The starting design is a 72-residue minibinder set against an adenylate cyclase from Pseudomonadota, or possibly one domain of that enzyme.

The target sequence: MAREIERRFLVRDVRILDGRKGERIVQGYLAKESGAMSTRVRIRGDRAWLTLKSPKQGYSRDEFEYAIPVADAQALLANHCAQRVVRKTRYLVDHAHHLFEVDVFEGHHAGLVVAEVELPHEQAPVSLPGWVGEEITHDARYGNFTLAVESALRASAGPAPESRHATKTSPSAPKFIVRA

The starting binder: GLIFLGMKIKLVKVYAELGINIDDDELDEELFFTLTEALPEEAQQKFIDSLTPEERKDFEKKKKEKEERRAQ

Modelled complex:
Amino acid sequence: MAREIERRFLVRDVRILDGRKGERIVQGYLAKESGAMSTRVRIRGDRAWLTLKSPKQGYSRDEFEYAIPVADAQALLANHCAQRVVRKTRYLVDHAHHLFEVDVFEGHHAGLVVAEVELPHEQAPVSLPGWVGEEITHDARYGNFTLAVESALRASAGPAPESRHATKTSPSAPKFIVRA
Amino acid sequence: GLIFLGMKIKLVKVYAELGINIDDDELDEELFFTLTEALPEEAQQKFIDSLTPEERKDFEKKKKEKEERRAQ
Repeated sequence: MAREIERRFLVRDVRILDGRKGERIVQGYLAKESGAMSTRVRIRGDRAWLTLKSPKQGYSRDEFEYAIPVADAQALLANHCAQRVVRKTRYLVDHAHHLFEVDVFEGHHAGLVVAEVELPHEQAPVSLPGWVGEEITHDARYGNFTLAVESALRASAGPAPESRHATKTSPSAPKFIVRA
Repeated sequence: GLIFLGMKIKLVKVYAELGINIDDDELDEELFFTLTEALPEEAQQKFIDSLTPEERKDFEKKKKEKEERRAQ
């Protein structure tokens, strides 16, 4: 099983996505016991997958992925993820011989846009496009599990509080947010 | 260490009372503080109140160090 390294960045100019077709992703995490396999359910477009990951031992883990019926994935997401569910639209953007996956988040994380690039190793050279902002590869605040937990917390709360992404601006970042 | 493990167990319990499972082998120190900060104030206070004196001292020390790094 080949390991791929992801580097992740905030996106500072979402206009690069104008006119592009994205693919809707809904994903969630099943509950597990400590030491058991981690199980993720994902719907992407009209297809769905179940992904099983062993506990991490050092830097390695086993990963297995199986296509499943969309209806089963919908039931799992609705009933067995305890609202730890993330919704986003993924765009594929080529730059300098690398494929960037640009995710535009919805719901409680509206305004968050993250670019990911898979590399053979972390020090592999990559030419970063001008629309890439701060690197967040190791920032737990932007991890998918964190975002899923935050979604679950907000689902149990009353009227939705302001998102931590919706009003945040960098000193030179545009003040635009992704349209709701 | 054992102090961090004790704090993790208590955070997991607070989340479980909210119906949210965060018990994960990859719950490292960075994720631990991130998920503590994500809690509503009432639940966050309940978590802090559940800590032993040793755990409380270590928690506050590490939280202060983390805040100082963010301010730079």

Nothing here has been tested at the bench: the structures and all effects on binding are computed predictions.

The binder meets the target mainly through its first two helices and the loop between them. Its Tyr15, Ile20, Ile22 and Leu35 cover a largely nonpolar helical patch made of target Phe145, Thr146, Val149, Ala152 and Leu153. In the loop, binder Asn21 hydrogen-bonds to target Lys32 and Arg84, while binder Asp25 and Glu26 form salt bridges with target Lys32 and Arg61, respectively. Each variant makes replacements in the best binder so far, the incumbent, and is judged against it.

Suppose we change aspartate 23 to leucine and leucine 39 to tyrosine. What happens to binding? It is predicted to weaken greatly. Both loop positions are peripheral, with Asp23 grazing target Lys32 and Ser34, and Leu39 grazing target Leu153. The variant cannot be placed reliably on the target, so contacts do not explain the loss.

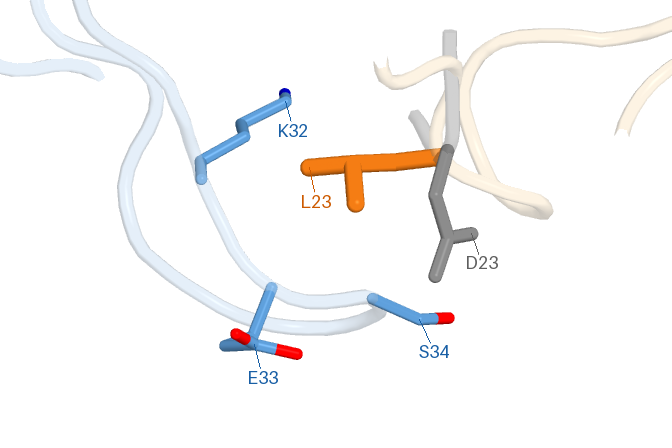
Aspartate 23 to leucine beside target Lys32, Glu33 and Ser34, with the old side chain gray, the new one orange and target residues blue. In every panel, a dashed line is a polar contact in that particular model; the text follows the consensus of the predictions, so the two can differ.

Is tyrosine 15 to leucine, with alanine 38 to tyrosine, likely to harm binding? Yes, the predicted harm is severe. In the first helix, Tyr15 rests against target Val149 and Leu153, while in the second, Ala38 skims target Glu150, Leu153 and Arg154. No dependable bound arrangement emerges. Losing one ring could uncover nonpolar surface, and adding the other could crowd the edge.

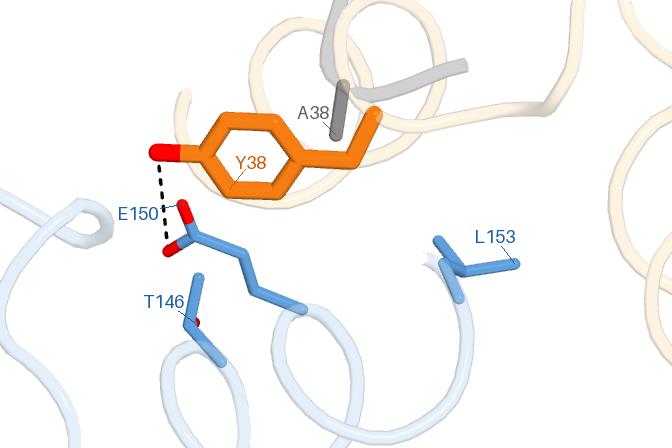
Alanine 38 to tyrosine, with target Thr146, Glu150 and Leu153.

Do leucine 18 to arginine and threonine 34 to isoleucine weaken or strengthen the grip? They weaken it, by prediction. Leu18 lightly meets target Leu153, and Thr34 sits against target Ala140 and Arg141. The new contacts are uncertain, but a charge beside a nonpolar patch, or extra bulk at position 34, may fit poorly.

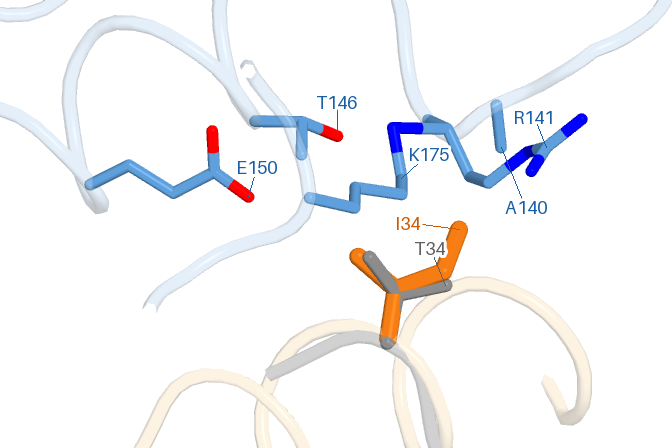
Threonine 34 to isoleucine, with target Ala140, Arg141 and Thr146.

Would tyrosine 15 to isoleucine, with aspartate 24 to threonine, be a step backward? Yes, modelled binding worsens sharply, leaving the binder's placement unclear. Asp24 only brushes target Lys32 and Phe145, whereas Tyr15 covers target Val149 and Leu153. Both aliphatic replacements at 15 accompany large losses, which suggests that the ring matters, though neither is tested alone.

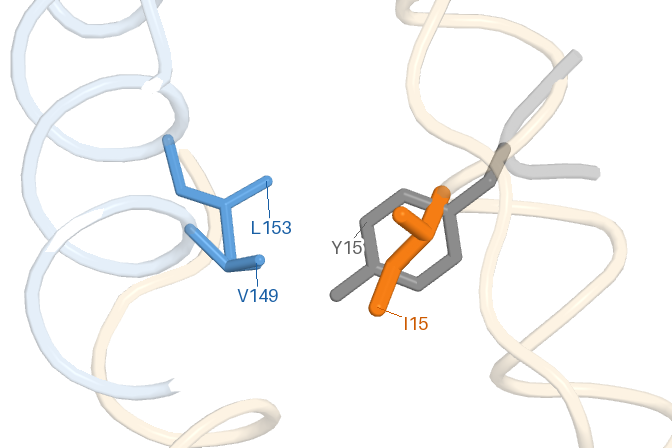
Tyrosine 15 to isoleucine, with target Val149 and Leu153.

Does isoleucine 22 to leucine, with glutamate 30 to tryptophan, strengthen binding? No, predicted binding gets much weaker. Ile22 lies against target Phe145 and Val149, and Glu30 against target Ala140, near the like charge of target Asp139. Tryptophan removes that possible repulsion but adds considerable bulk. Without a trustworthy complex, the cause stays open.

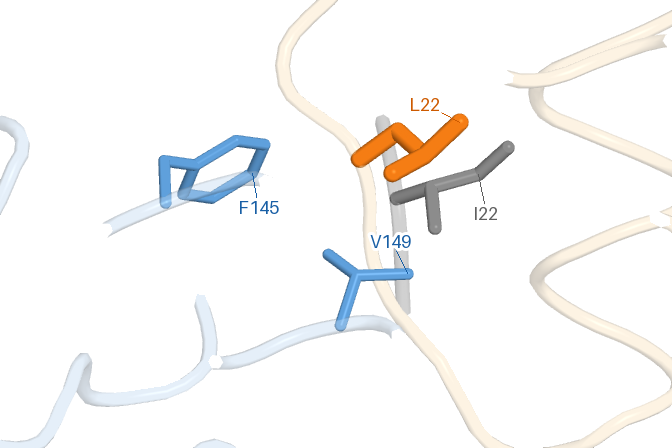
Isoleucine 22 to leucine, with target Phe145 and Val149.

What is your verdict on asparagine 21 to proline: a help, a hindrance, or neither? A large help to predicted binding, and this variant becomes the incumbent. Proline gives up the hydrogen bond to the backbone of target Lys32, but keeps the contact with target Ala31 and its own backbone hydrogen bond to target Arg84. It also nestles against target Ala82 and Arg84.

Nearby, binder Asp23 settles against target Lys32 and binder Asp24 hydrogen-bonds to target Ser34, although binder Ile22 leaves target Val149. Proline restricts backbone rotation, so it plausibly holds the loop in a shape that suits this surface.

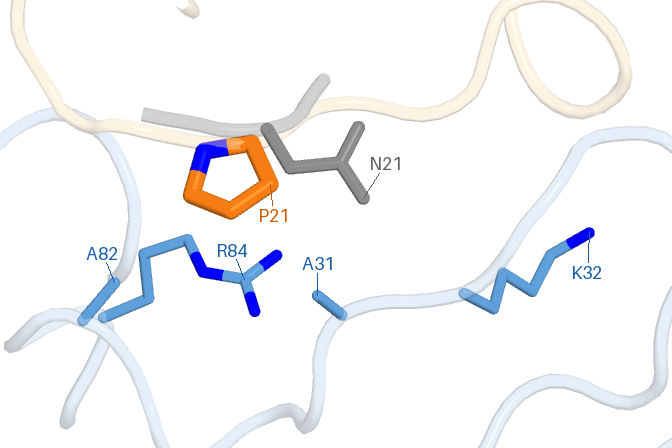
Asparagine 21 to proline, with target Ala31, Lys32, Ala82 and Arg84.

Suppose alanine 38 to tyrosine is introduced alone. How does binding respond? It is expected to weaken. Alanine only skirts target Glu150 and Leu153, whereas tyrosine presses against target Thr146 and Glu150. Meanwhile, binder Leu35 loses its hold on that threonine, so the ring may gain contact at the expense of a better-placed neighbor.

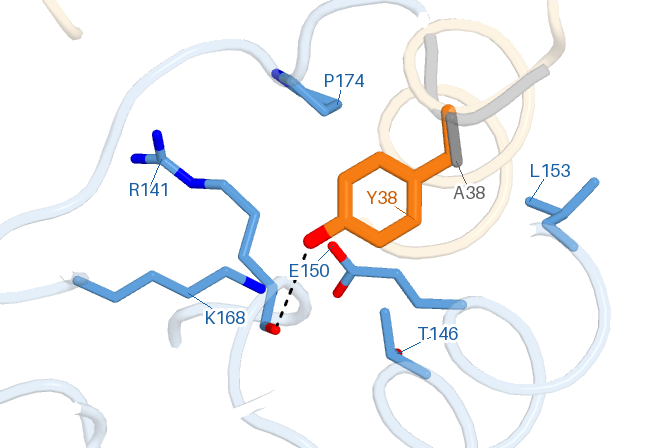
Alanine 38 to tyrosine, with target Arg141, Thr146, Glu150 and Leu153.

Is glutamate 30 to tryptophan likely to be harmful by itself? Yes, binding is predicted to suffer. Old and new side chains alike just graze target Ala140, so the contacts offer little explanation. Perhaps a large ring with nowhere to bury itself is a poor trade for a well-hydrated acid.

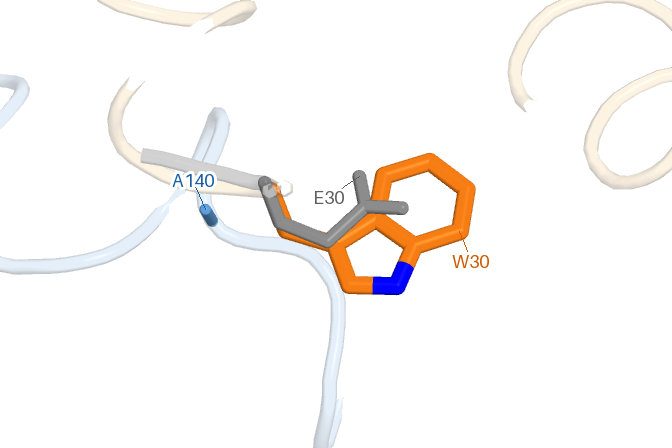
Glutamate 30 to tryptophan, with target Ala140.

Do tyrosine 15 to phenylalanine and glutamate 30 to aspartate loosen or tighten the grip? Neither: the modelled grip is essentially unchanged, and the incumbent stays. Phenylalanine covers target Val149 and Leu153 as tyrosine does, suggesting that the ring matters more than its hydroxyl. Binder Asp30 remains peripheral, brushing target His138 and Ala140.

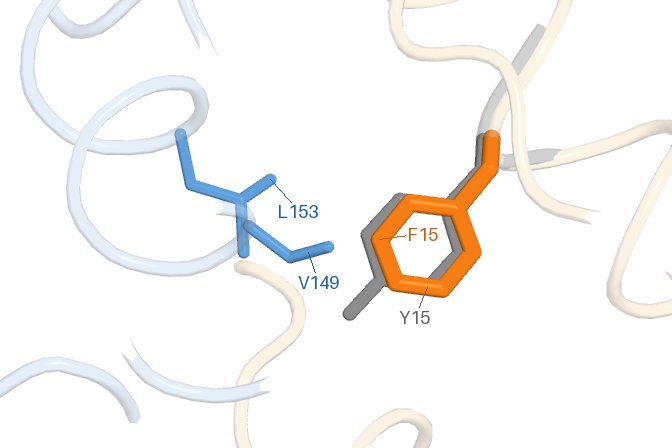
Tyrosine 15 to phenylalanine, with target Val149 and Leu153.

Would leucine 18 to asparagine set this binder back? Yes, computed binding worsens. Leucine has glancing contact with target Leu153 and Ser156, and asparagine keeps only the latter. Being polar and less inclined to form helices, asparagine may suit neither the nonpolar patch nor the binder's first helix.

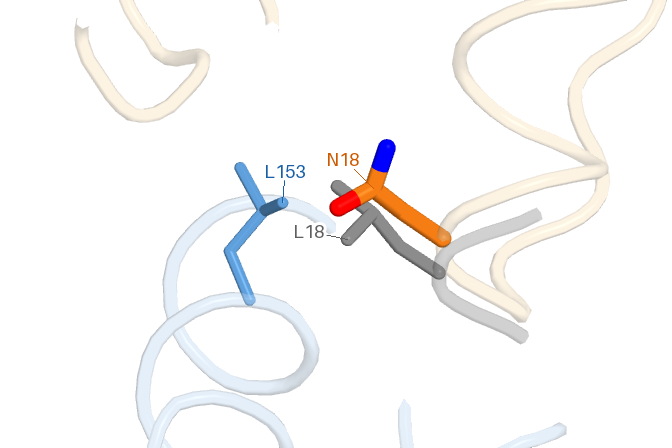
Leucine 18 to asparagine, with target Leu153.

Does aspartate 24 to histidine, with leucine 31 to isoleucine, strengthen binding? No, predicted binding stays about the same, and neither is kept. Histidine preserves the hydrogen bond to target Ser34, and isoleucine, like leucine, skims target Ala140, Phe145 and Thr146. Shifts elsewhere may cancel out: binder Glu26, for example, gains target Phe145 but loses its salt bridge to target Arg61.

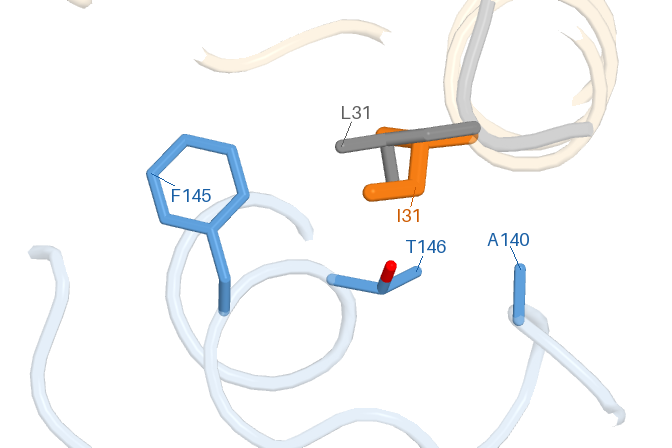
Leucine 31 to isoleucine, with target Ala140, Phe145 and Thr146.

How would you judge aspartate 23 to leucine with aspartate 25 to threonine: help, hindrance, or neither? A major hindrance, by prediction. Position 23 shifts from target Lys32 to Glu33. In the incumbent, Asp25 forms a salt bridge with target Lys32, rests on target Ser34 and hydrogen-bonds to the backbone of target Gly35, whereas uncharged threonine makes no lasting contact. That lost anchor is a likely cause, though binder Leu23 appears in an earlier large loss too.

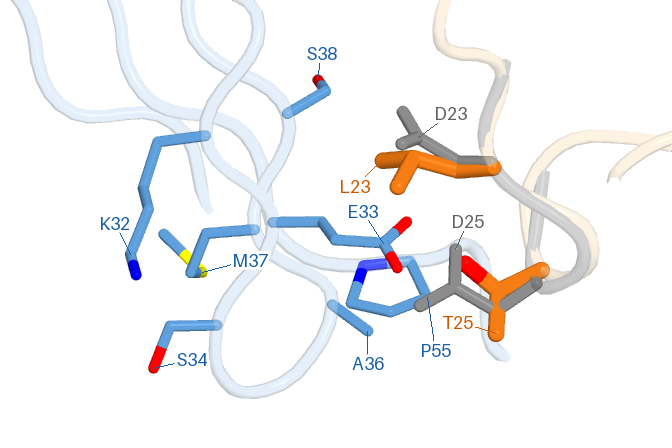
Aspartate 25 to threonine and aspartate 23 to leucine, with target Lys32, Glu33 and Ser34.

Suppose we combine isoleucine 22 to leucine with aspartate 23 to alanine. What becomes of binding? It is predicted to improve, and both join Pro21 in the new incumbent. Position 22 still meets target Phe145, and position 23 target Lys32. Binder Glu26 and Leu31 now also close around target Phe145, which may outweigh the loss of Glu26's salt bridge to target Arg61 and Pro21's packing against target Arg84. Neither replacement earns sole credit, but Leu22 is evidently tolerated here despite its earlier showing alongside Trp30.

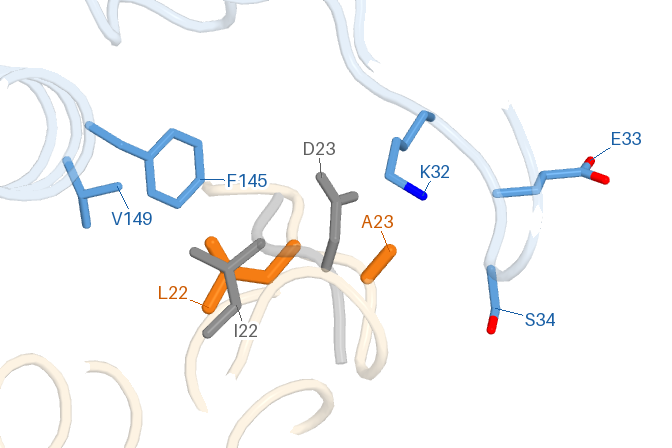
Aspartate 23 to alanine and isoleucine 22 to leucine, with target Lys32, Phe145 and Val149.

Is isoleucine 20 to valine likely to hurt? No, it is predicted to be neutral, and the incumbent keeps isoleucine. The shorter loop residue holds target Ala152 and Leu153 but loses target Arg84. In possible compensation, binder Glu26 pairs with that arginine, while binder Leu18 leans on target Leu153 and makes a backbone hydrogen bond to target Ser156.

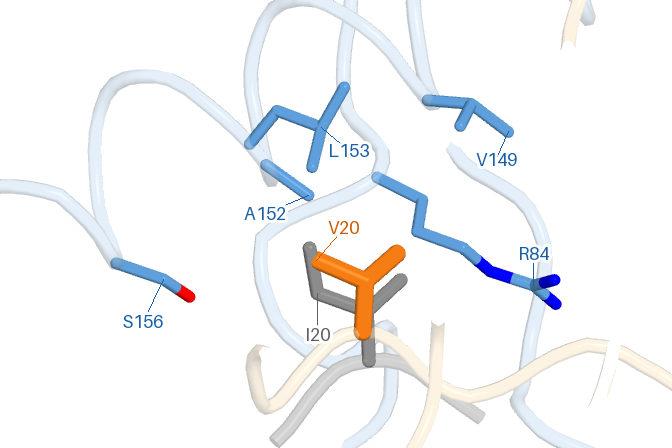
Isoleucine 20 to valine, with target Arg84, Ala152 and Leu153.

Does leucine 35 to tyrosine weaken or strengthen the hold on the target? It greatly weakens the predicted hold. Tyrosine keeps leucine's contacts with target Thr146 and Val149, reaches target Phe145 and hydrogen-bonds to the threonine. Yet along the second helix, binder Leu31 trades target Phe145 for Ala140, and binder Thr34 loses that alanine. The larger side chain may disturb its neighbors' fit, and new hydrogen bonds must repay the cost of shedding water.

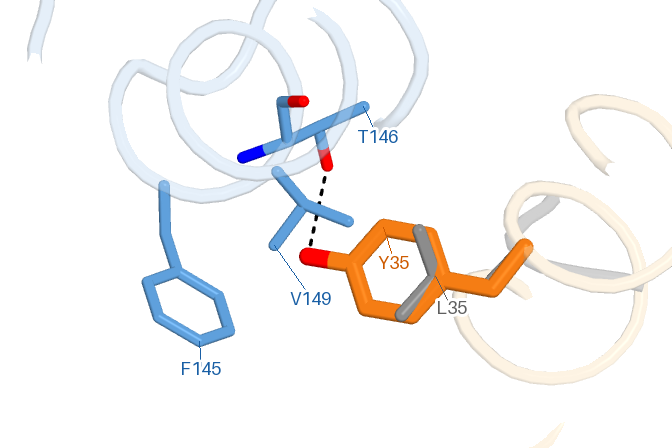
Leucine 35 to tyrosine, with target Phe145, Thr146 and Val149.

Would glutamate 30 to aspartate, with lysine 66 to tyrosine, be a step backward? No, it is a predicted step forward, and both enter the incumbent. Asp30 grazes target His138 as well as Ala140. In the fourth helix, Lys66 has no stable partner on the target, whereas tyrosine brushes target Arg141. Binder Arg70 now rests against that arginine, and binder Asp28 gains a salt bridge to target Lys56. Removing a positive charge near target Arg141 may help, and Asp30's earlier neutral pairing hints at position 66, but neither replacement is isolated.

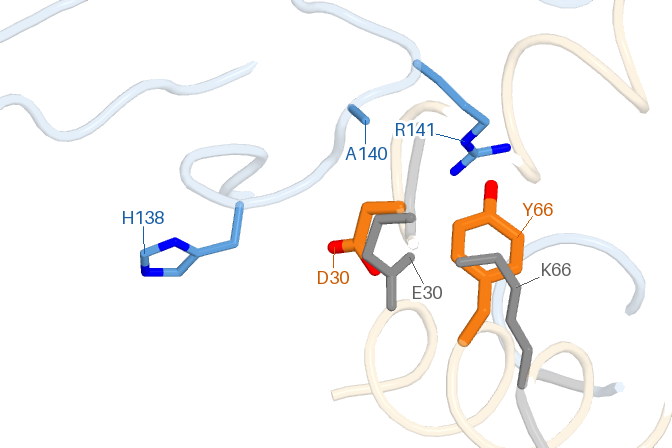
Glutamate 30 to aspartate and lysine 66 to tyrosine, with target His138, Ala140 and Arg141.

This variant is the best overall, carrying Pro21, Leu22, Ala23, Asp30 and Tyr66. Its interface is confidently modelled, and its predicted binding is far better than the starting design's.

The final binder: GLIFLGMKIKLVKVYAELGIPLADDELDEDLFFTLTEALPEEAQQKFIDSLTPEERKDFEKKKKEYEERRAQ

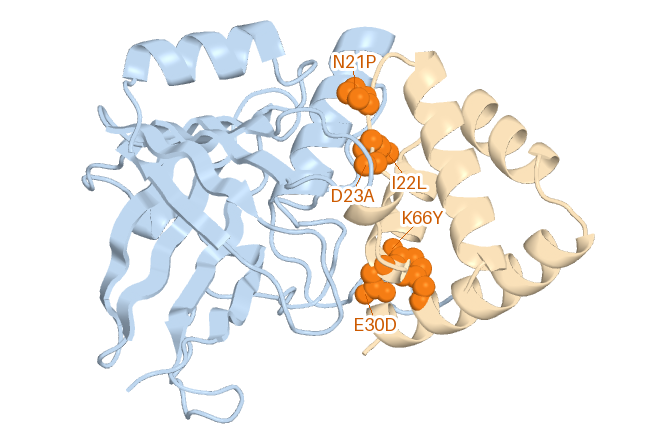
The whole final complex, with the target pale blue, the binder pale orange and side chains that differ from the start as orange spheres.

Against this target, the predictions favor close-fitting nonpolar cover for target Phe145, Val149 and Leu153. In the binder, that means an aromatic ring at 15, isoleucine or valine at 20, and aliphatic side chains such as leucine at 18, 22, 31 and 35, with Thr34 alongside. In the binder's loop they favor proline at 21, a hydrogen-bonding residue at 24 for target Ser34, and aspartate at 25 for target Lys32. Leu22 with Ala23, and Asp30 with Tyr66, are supported as pairs.

The predictions disfavor bulky rings at binder positions 30, 35 and 38, even where they add contacts, and asparagine at 18. On the less direct evidence of paired replacements, they also argue against leucine at 23 and against giving up the ring at 15 or the acid at 25.